The target is a BTB domain-containing protein from Rhizophagus irregularis.

Target sequence: MYTGRVKDVLTDLEEWIDLLYGSSRFIIPFLIQKCEKSISKYVNNDNVEEITKIATDCGAEQLLRYCQKLESKNRDALYLLDI

Starting antibody Fv, with heavy chain (HC) and light chain (LC) each numbered sequentially: VH: EVQLVESGGGLIQPGGSLRLSCAASGLTSFGSVWSWVRQAPGKGLEWVSVILGGSYTRYADSVKGRFTISRDNSKNTLYLQMNSLRAEDTAVYYCARAYKDDESWGQGTLVTVSS VL: DIQMTQSPSSLSASVGDRVTITCQASQDISKYLNWYQQKPGKAPKLLIYDATSLQTGVPSRFSGSGSGTDFTFTISSLQPEDIATYYCQQVNNGVPTFGQGTRLEIK

Structure prediction before any mutation:
């Protein structure tokens, strides 16, 4: 099923990333912040490296800090399991 | 390469209503920032409204409560519902789309509010 | 609200001249300023974004500089097709505002 519509071929995460790029061009702080909050809900161990690069490209500092915190928390959890 | 065409302008009495449409040709991203910008005859550009992601909206103070921006994704069309029109709303209304490094503008549609 | 003040309001110059237009913001807008060209009867066209970055397809005779509150737009060698009104627009802080415009004419 092909419609040619962007929504039909994107996930919710991909749509939020797309919006982050758009709102960064227009420098719309509240919208950038909305995108950062929404993207953070999808961050996991499998995608955190890619999302860190996106946050850097867009200057999305809150999302970047969230990704770094998640990576730190995962290292702490692995250490605790060894106990 | 996205082309935008506005329509729905015309002559209306004060207090009346009009709905402007902006039809986009070609694929547009959900993440596009859509705007309405107006220009009164012989005057400068004035931003009117913005929508992003179908639900995030902002309005210029001069139009808040009277104008509503919206999108119909299935028709690839941007709308501006204009209510309680005043003489100072007389202008050419442009739609514009920004996505990453791309920006497109329509040709404009004239709205004249006069007795 | 951020106010944008353009100077001059109109300008007359000869083909080949260097043309300079300035724009001043009422508060710091970092680099978040665009320059537009509007020819009579046409929609505005983006020339420069982020104060200095040339939009794709725009001739290299157009340039921009500045940051903070003071910005400059330059045409290095004026061409006949550059007759237009030029606008600055700030996009910082989520509500875009335009300068009043500068009408450029050929002598």

Every structure and binding outcome here comes from computation rather than experiment.

The binding outlook for HC T28V/HC L52G/LC G94L is likely negative, and the starting design remains the parent. In that parent, HC L52 in CDR-H2 rests against target L19 and S23, LC G94 in CDR-L3 forms a backbone hydrogen bond with target I27, and HC T28 has no stable contact. The variant has no reliable pose. Removing one leucine may leave a hollow while adding another crowds the backbone pairing, but the effects cannot be separated.

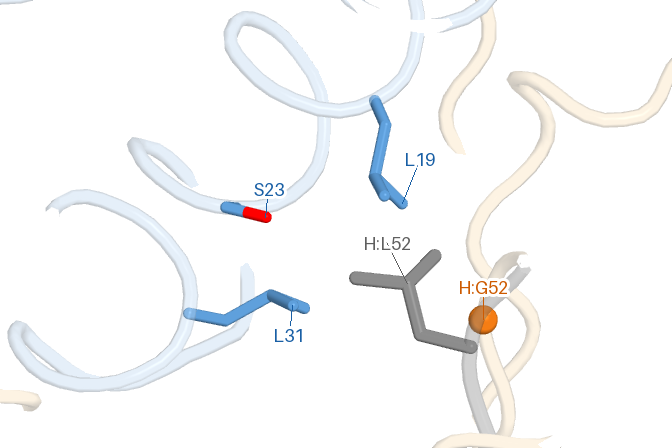
HC L52G near target L19, S23 and L31, with the old side chain in gray, the new in orange and target residues in blue. Dashes in these pictures mark polar contacts in a single prediction; the text counts only contacts that most of the models share.

Our model estimates that HC V33Q/HC L52F/HC A98Y boosts binding, and this design becomes the parent. In CDR-H1, HC V33 only lay against target F26, whereas glutamine hydrogen-bonds to target D18 and R25 and touches Y21 and G22. HC F52 keeps the leucine's contacts and adds target G22 and F26. In CDR-H3, HC Y98 lies against target R25, where alanine had no steady partner. The pose shifts, and HC Y56 loses target F30. The larger side chains probably fill the interface better, though no single swap can take the credit.

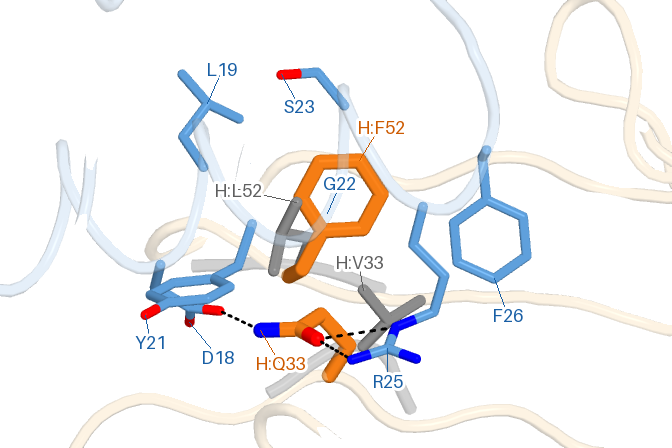
HC L52F and HC V33Q with target D18, L19, G22, R25 and F26, the old binder laid onto the new pose.

When HC F30Y/HC Y98Q/LC N93I is introduced into the parent, predicted binding is greatly weakened. No trustworthy pose emerges. The swaps add a hydroxyl to the HC F30 ring, which meets target L10 and E14, remove the ring beside target R25, and put a branched side chain where LC N93 pairs with the backbone of target I27. Any of these could be responsible.

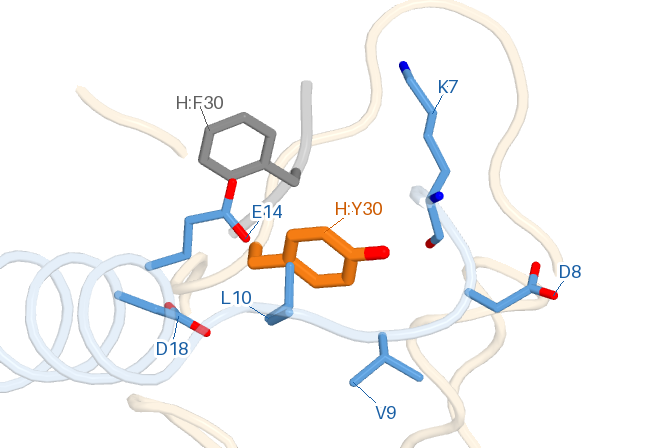
HC F30Y near target L10, E14 and D18, the variant laid onto the earlier pose.

For HC G31S/HC Q33I/HC Y56P, the binding outlook is likely strongly negative. The model cannot place this design with confidence. HC G31 only grazes target L10 and D18, but isoleucine cannot make the side-chain hydrogen bonds of HC Q33. Proline also constrains CDR-H2 and removes the HC Y56 ring from the hydrophobic patch of target L19, I28 and L31.

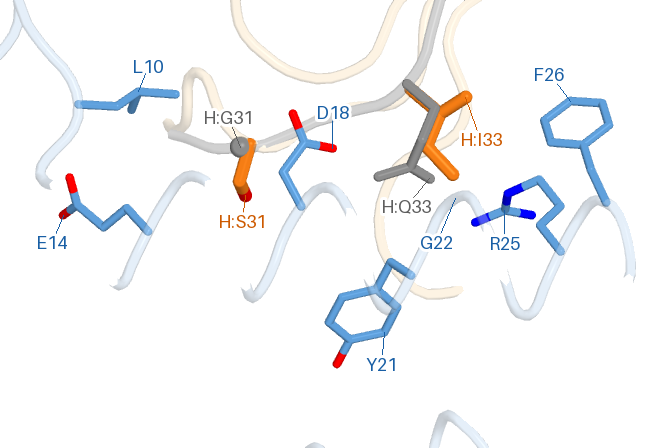
HC Q33I and HC G31S near target D18, G22, R25 and F26, the variant laid onto the earlier pose.

The model estimates that HC G31T/LC G94Q/LC P96T sharply diminishes binding, again without a dependable pose. In the parent, LC G94 hydrogen-bonds to the backbone of target F26, and LC P96 sits against that same residue. Replacing two glycines may restrict the loops, and threonine is a more polar neighbor for an aromatic ring.

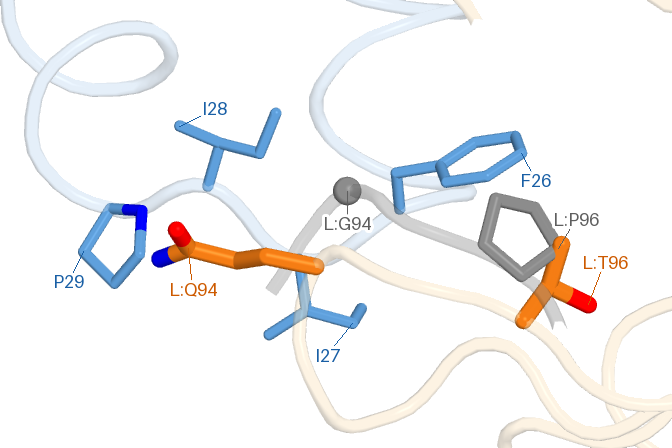
LC G94Q and LC P96T near target F26, I27, I28 and P29.

With HC V50P/LC Y32F/LC V91T in the parent, expected binding is much weaker. HC V50 contacts target F26, LC Y32 in CDR-L1 contacts target I27, and LC V91 brushes target R25 through I27. No convincing pose remains to explain the result, although proline at HC 50 could distort the strand leading into CDR-H2.

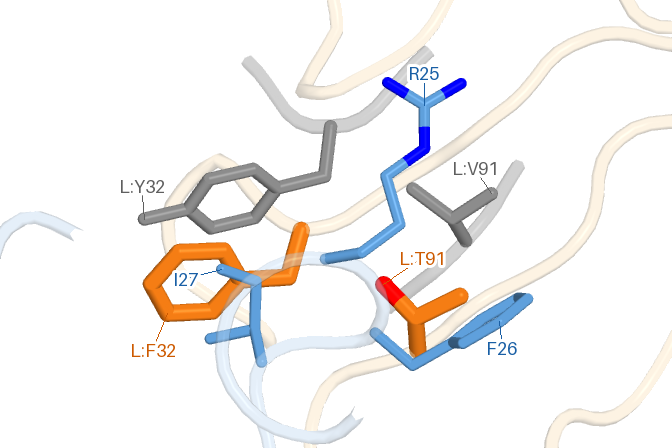
LC V91T and LC Y32F near target R25, F26 and I27.

The outlook for HC F52I is likely negative. Isoleucine keeps target L19 and G22 but loses S23 and F26. As the pose shifts, HC Q33 trades target Y21 and G22 for F26, and LC N93 loses its backbone bond. This single swap suggests that a broad, flat ring covers the helix surface better than a branched aliphatic group.

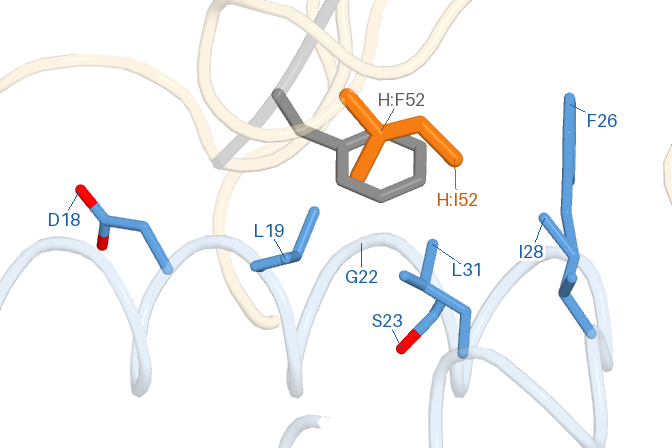
HC F52I with target L19, G22, S23 and F26.

Our model estimates that HC T28S does not appreciably change binding, so the parent is kept. Neither residue at this CDR-H1 position holds a steady target contact, and the threonine methyl appears dispensable here.

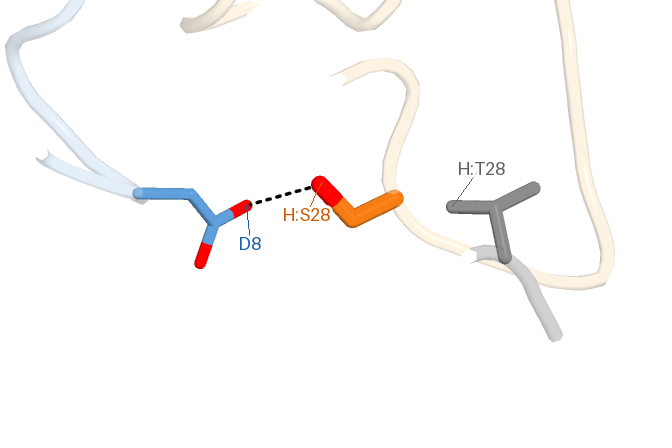
HC T28S near target D8.

When LC Y32V is introduced, predicted binding is left essentially unchanged, and the swap is not kept. Valine still meets target I27, while LC V91 settles against target F26 and I27. A small nonpolar side chain apparently serves as well as the ring.

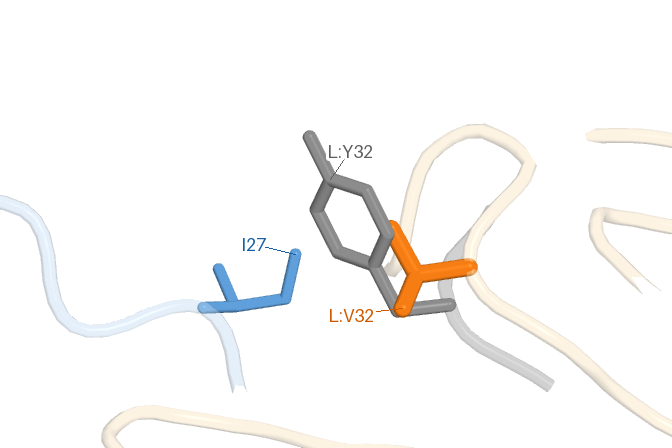
LC Y32V beside target I27.

The binding outlook for LC P96L is likely strongly positive, and this design becomes the parent. Like proline, leucine contacts target F26, but its longer side chain may fit the ring more snugly. The heavy chain adjusts too: HC F30 reaches target D18, the HC G31 backbone hydrogen-bonds to D18, and HC Q33 gains target F26. HC Q33 and HC K100 both release target Y21. One light-chain swap thus seems to improve the seating of the whole Fv.

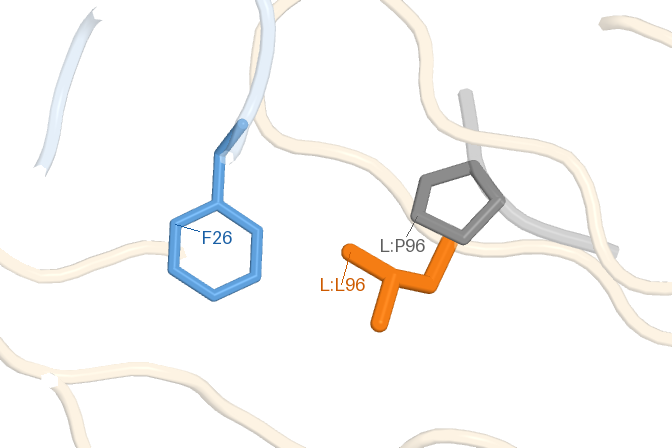
LC P96L beside target F26.

The model estimates that HC Q33V/HC Y56P/HC K100G greatly diminishes binding. Valine keeps target G22 and F26 but loses the hydrogen bond to R25, and proline retains only L31 of the hydrophobic patch. HC G100 lacks the backbone bond that lysine made to target R25. In the shifted pose, HC F30 and HC G31 also lose target D18, and new contacts from HC S32 and HC Y99 apparently do not compensate.

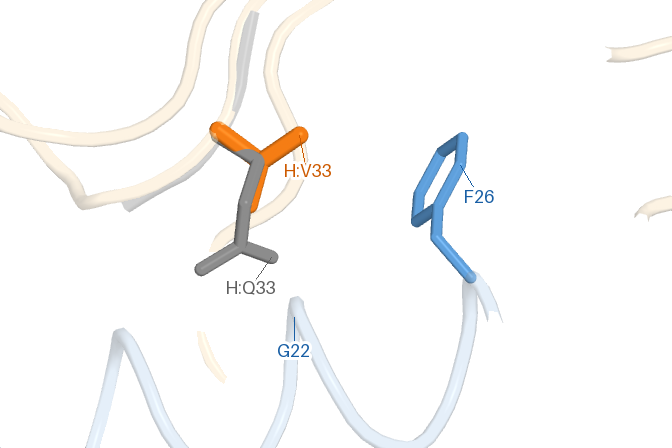
HC Q33V with target G22 and F26, the old binder laid onto the new pose.

When HC S32N/HC S55T/HC Y98V enters the parent, modelled binding is greatly weakened. HC 32 still only skims target D18, and HC 55 still has no stable partner. The clearest change is at HC 98, where tyrosine spanned target R25 and F26 but valine reaches only R25. HC Q33 also loses its bond to R25. A new salt bridge from HC E103 to that arginine does not seem to offset these losses.

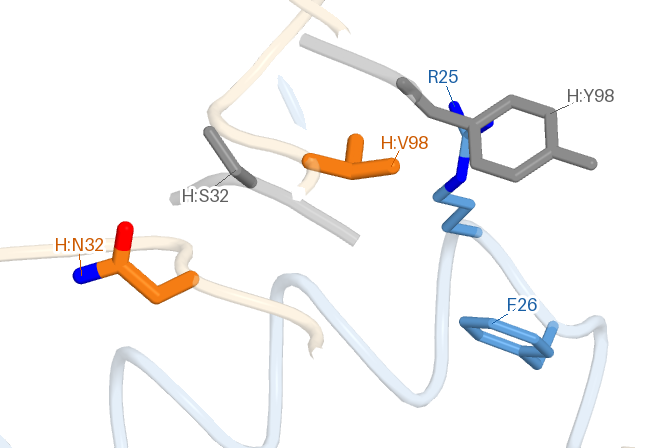
HC Y98V and HC S32N with target R25 and F26.

For HC K100M, the outlook is likely strongly negative. Methionine preserves the CDR-H3 backbone bond to target R25 and adds contact with Y21. However, the pose shifts, and both HC F30 and HC G31 lose their hold on target D18. That loss, or removal of the positive charge, may outweigh the added contact.

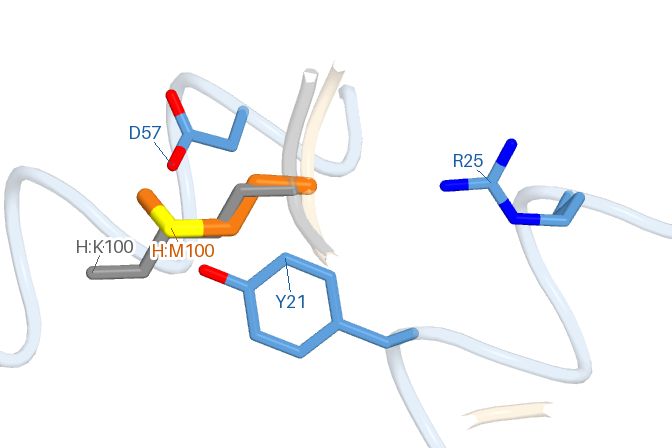
HC K100M with target Y21, R25 and D57, the old binder laid onto the new pose.

Our model estimates that HC Q33V/HC Y56P/HC Y98I markedly diminishes binding. HC V33 and HC I98 both keep target F26 but give up R25. HC P56 trades target L19 and I28 for R5 and V6, and in the altered pose HC F52 loses target S23 and L31. The HC E103 salt bridge to target R25 appears again, once more without rescuing the prediction.

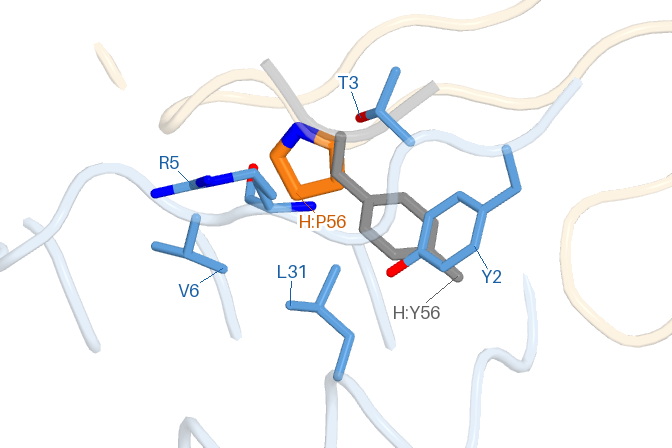
HC Y56P with target R5, V6 and L31, the old binder laid onto the new pose.

When HC R58G is introduced into the parent, predicted binding is weakened. This CDR-H2 arginine only grazes target I28, and glycine has no steady contact, so the effect is probably indirect. HC Y56 loses target L19, while HC F30 and HC G31 lose target D18. HC S32 takes over a backbone bond to D18, and HC Q33 and HC K100 regain target Y21.

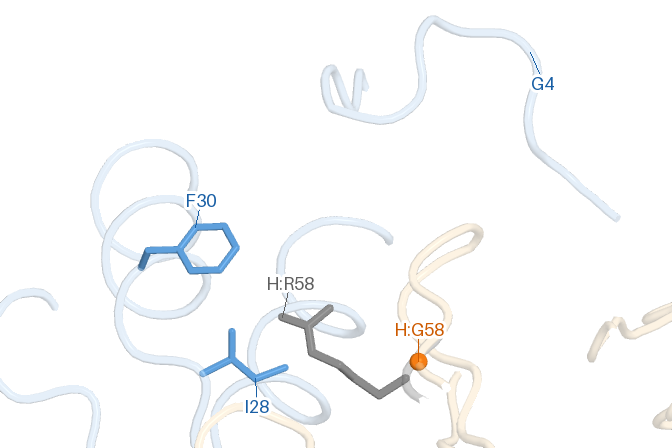
HC R58G near target G4, I28 and F30.

The binding outlook for HC T57S is likely neutral, and the parent stays. Neither side chain at this CDR-H2 position steadily touches the target, which fits the indifference to a lost methyl group.

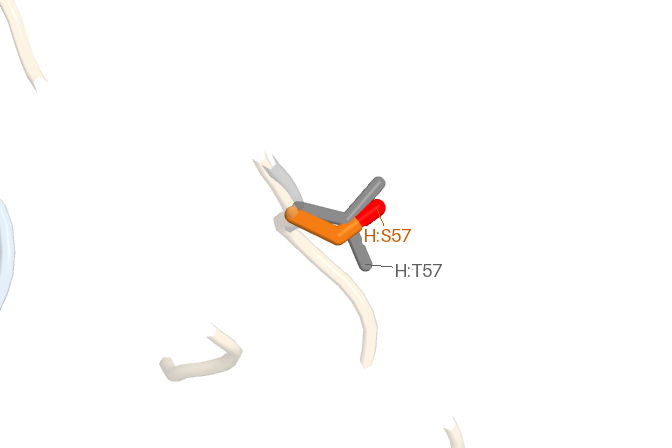
HC T57S, the old binder laid onto the new pose, with no target residue close enough to draw.

The model estimates that LC Y32Q diminishes binding. Glutamine still reaches target I27, but the distant bond between HC G31 and target D18 disappears. Since valine was tolerated in an earlier parent, a polar amide may simply suit the isoleucine less well than a ring or a nonpolar group does.

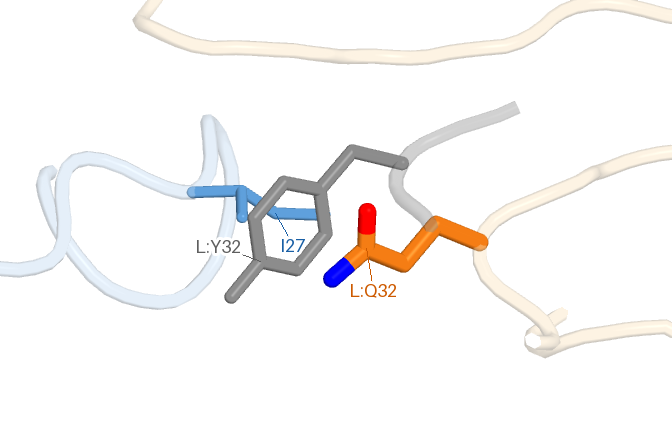
LC Y32Q beside target I27.

When HC S32V/HC Y56W/HC R58G is introduced, predicted binding is improved, and this design becomes the parent. HC V32, like serine, hardly touches target D18. HC W56 covers target I28 and L31 but not L19, and HC G58 gives up the faint contact with I28. Because HC R58G was unfavorable alone, the gain probably involves one or both of the other swaps. The larger indole may cover the hydrophobic patch better, perhaps in room the arginine vacates, but the contacts do not settle this.

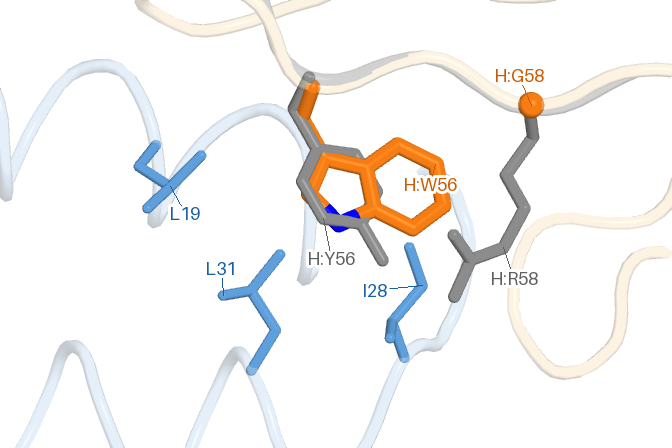
HC Y56W and HC R58G with target L19, I28 and L31, the old binder laid onto the new pose.

This design is the best overall, with a confidently modelled interface and predicted binding far better than at the start. It carries HC S32V/V33Q/L52F/Y56W/R58G/A98Y and LC P96L.

Final sequence: VH: EVQLVESGGGLIQPGGSLRLSCAASGLTSFGVQWSWVRQAPGKGLEWVSVIFGGSWTGYADSVKGRFTISRDNSKNTLYLQMNSLRAEDTAVYYCARYYKDDESWGQGTLVTVSS VL: DIQMTQSPSSLSASVGDRVTITCQASQDISKYLNWYQQKPGKAPKLLIYDATSLQTGVPSRFSGSGSGTDFTFTISSLQPEDIATYYCQQVNNGVLTFGQGTRLEIK

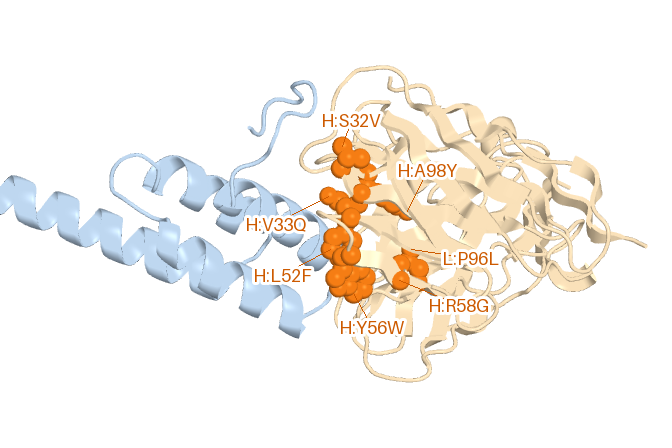
The whole final complex, with the target pale blue, the binder pale orange and side chains that differ from the start as orange spheres.

The predictions favor a binder that encloses target F26, using HC Q33, V50, F52 and Y98 together with LC V91 and L96. Single swaps support leucine over proline at LC 96 and phenylalanine over isoleucine at HC 52. The adjoining patch of target L19, I28 and L31 appears to suit aromatic rings at HC 52 and 56, while target I27 accepts tyrosine or valine at LC 32.

Around this core, the favored design keeps several polar anchors. Target R25 takes hydrogen bonds from glutamine at HC 33 and the backbone of lysine at HC 100, with tyrosine at HC 98 alongside. Target D18 meets the HC F30 ring and the HC G31 backbone, and LC N93 and G94 pair with the backbone of target I27 and F26.

The predictions disfavor methionine at HC 100, glutamine at LC 32 and glycine at HC 58 on its own, each of which costs the bond from HC G31 to target D18. New prolines in CDR-H2, replacements for HC G31 or LC G94, and smaller substitutes for HC Y98 also warrant caution, although they fared poorly only as parts of combined swaps.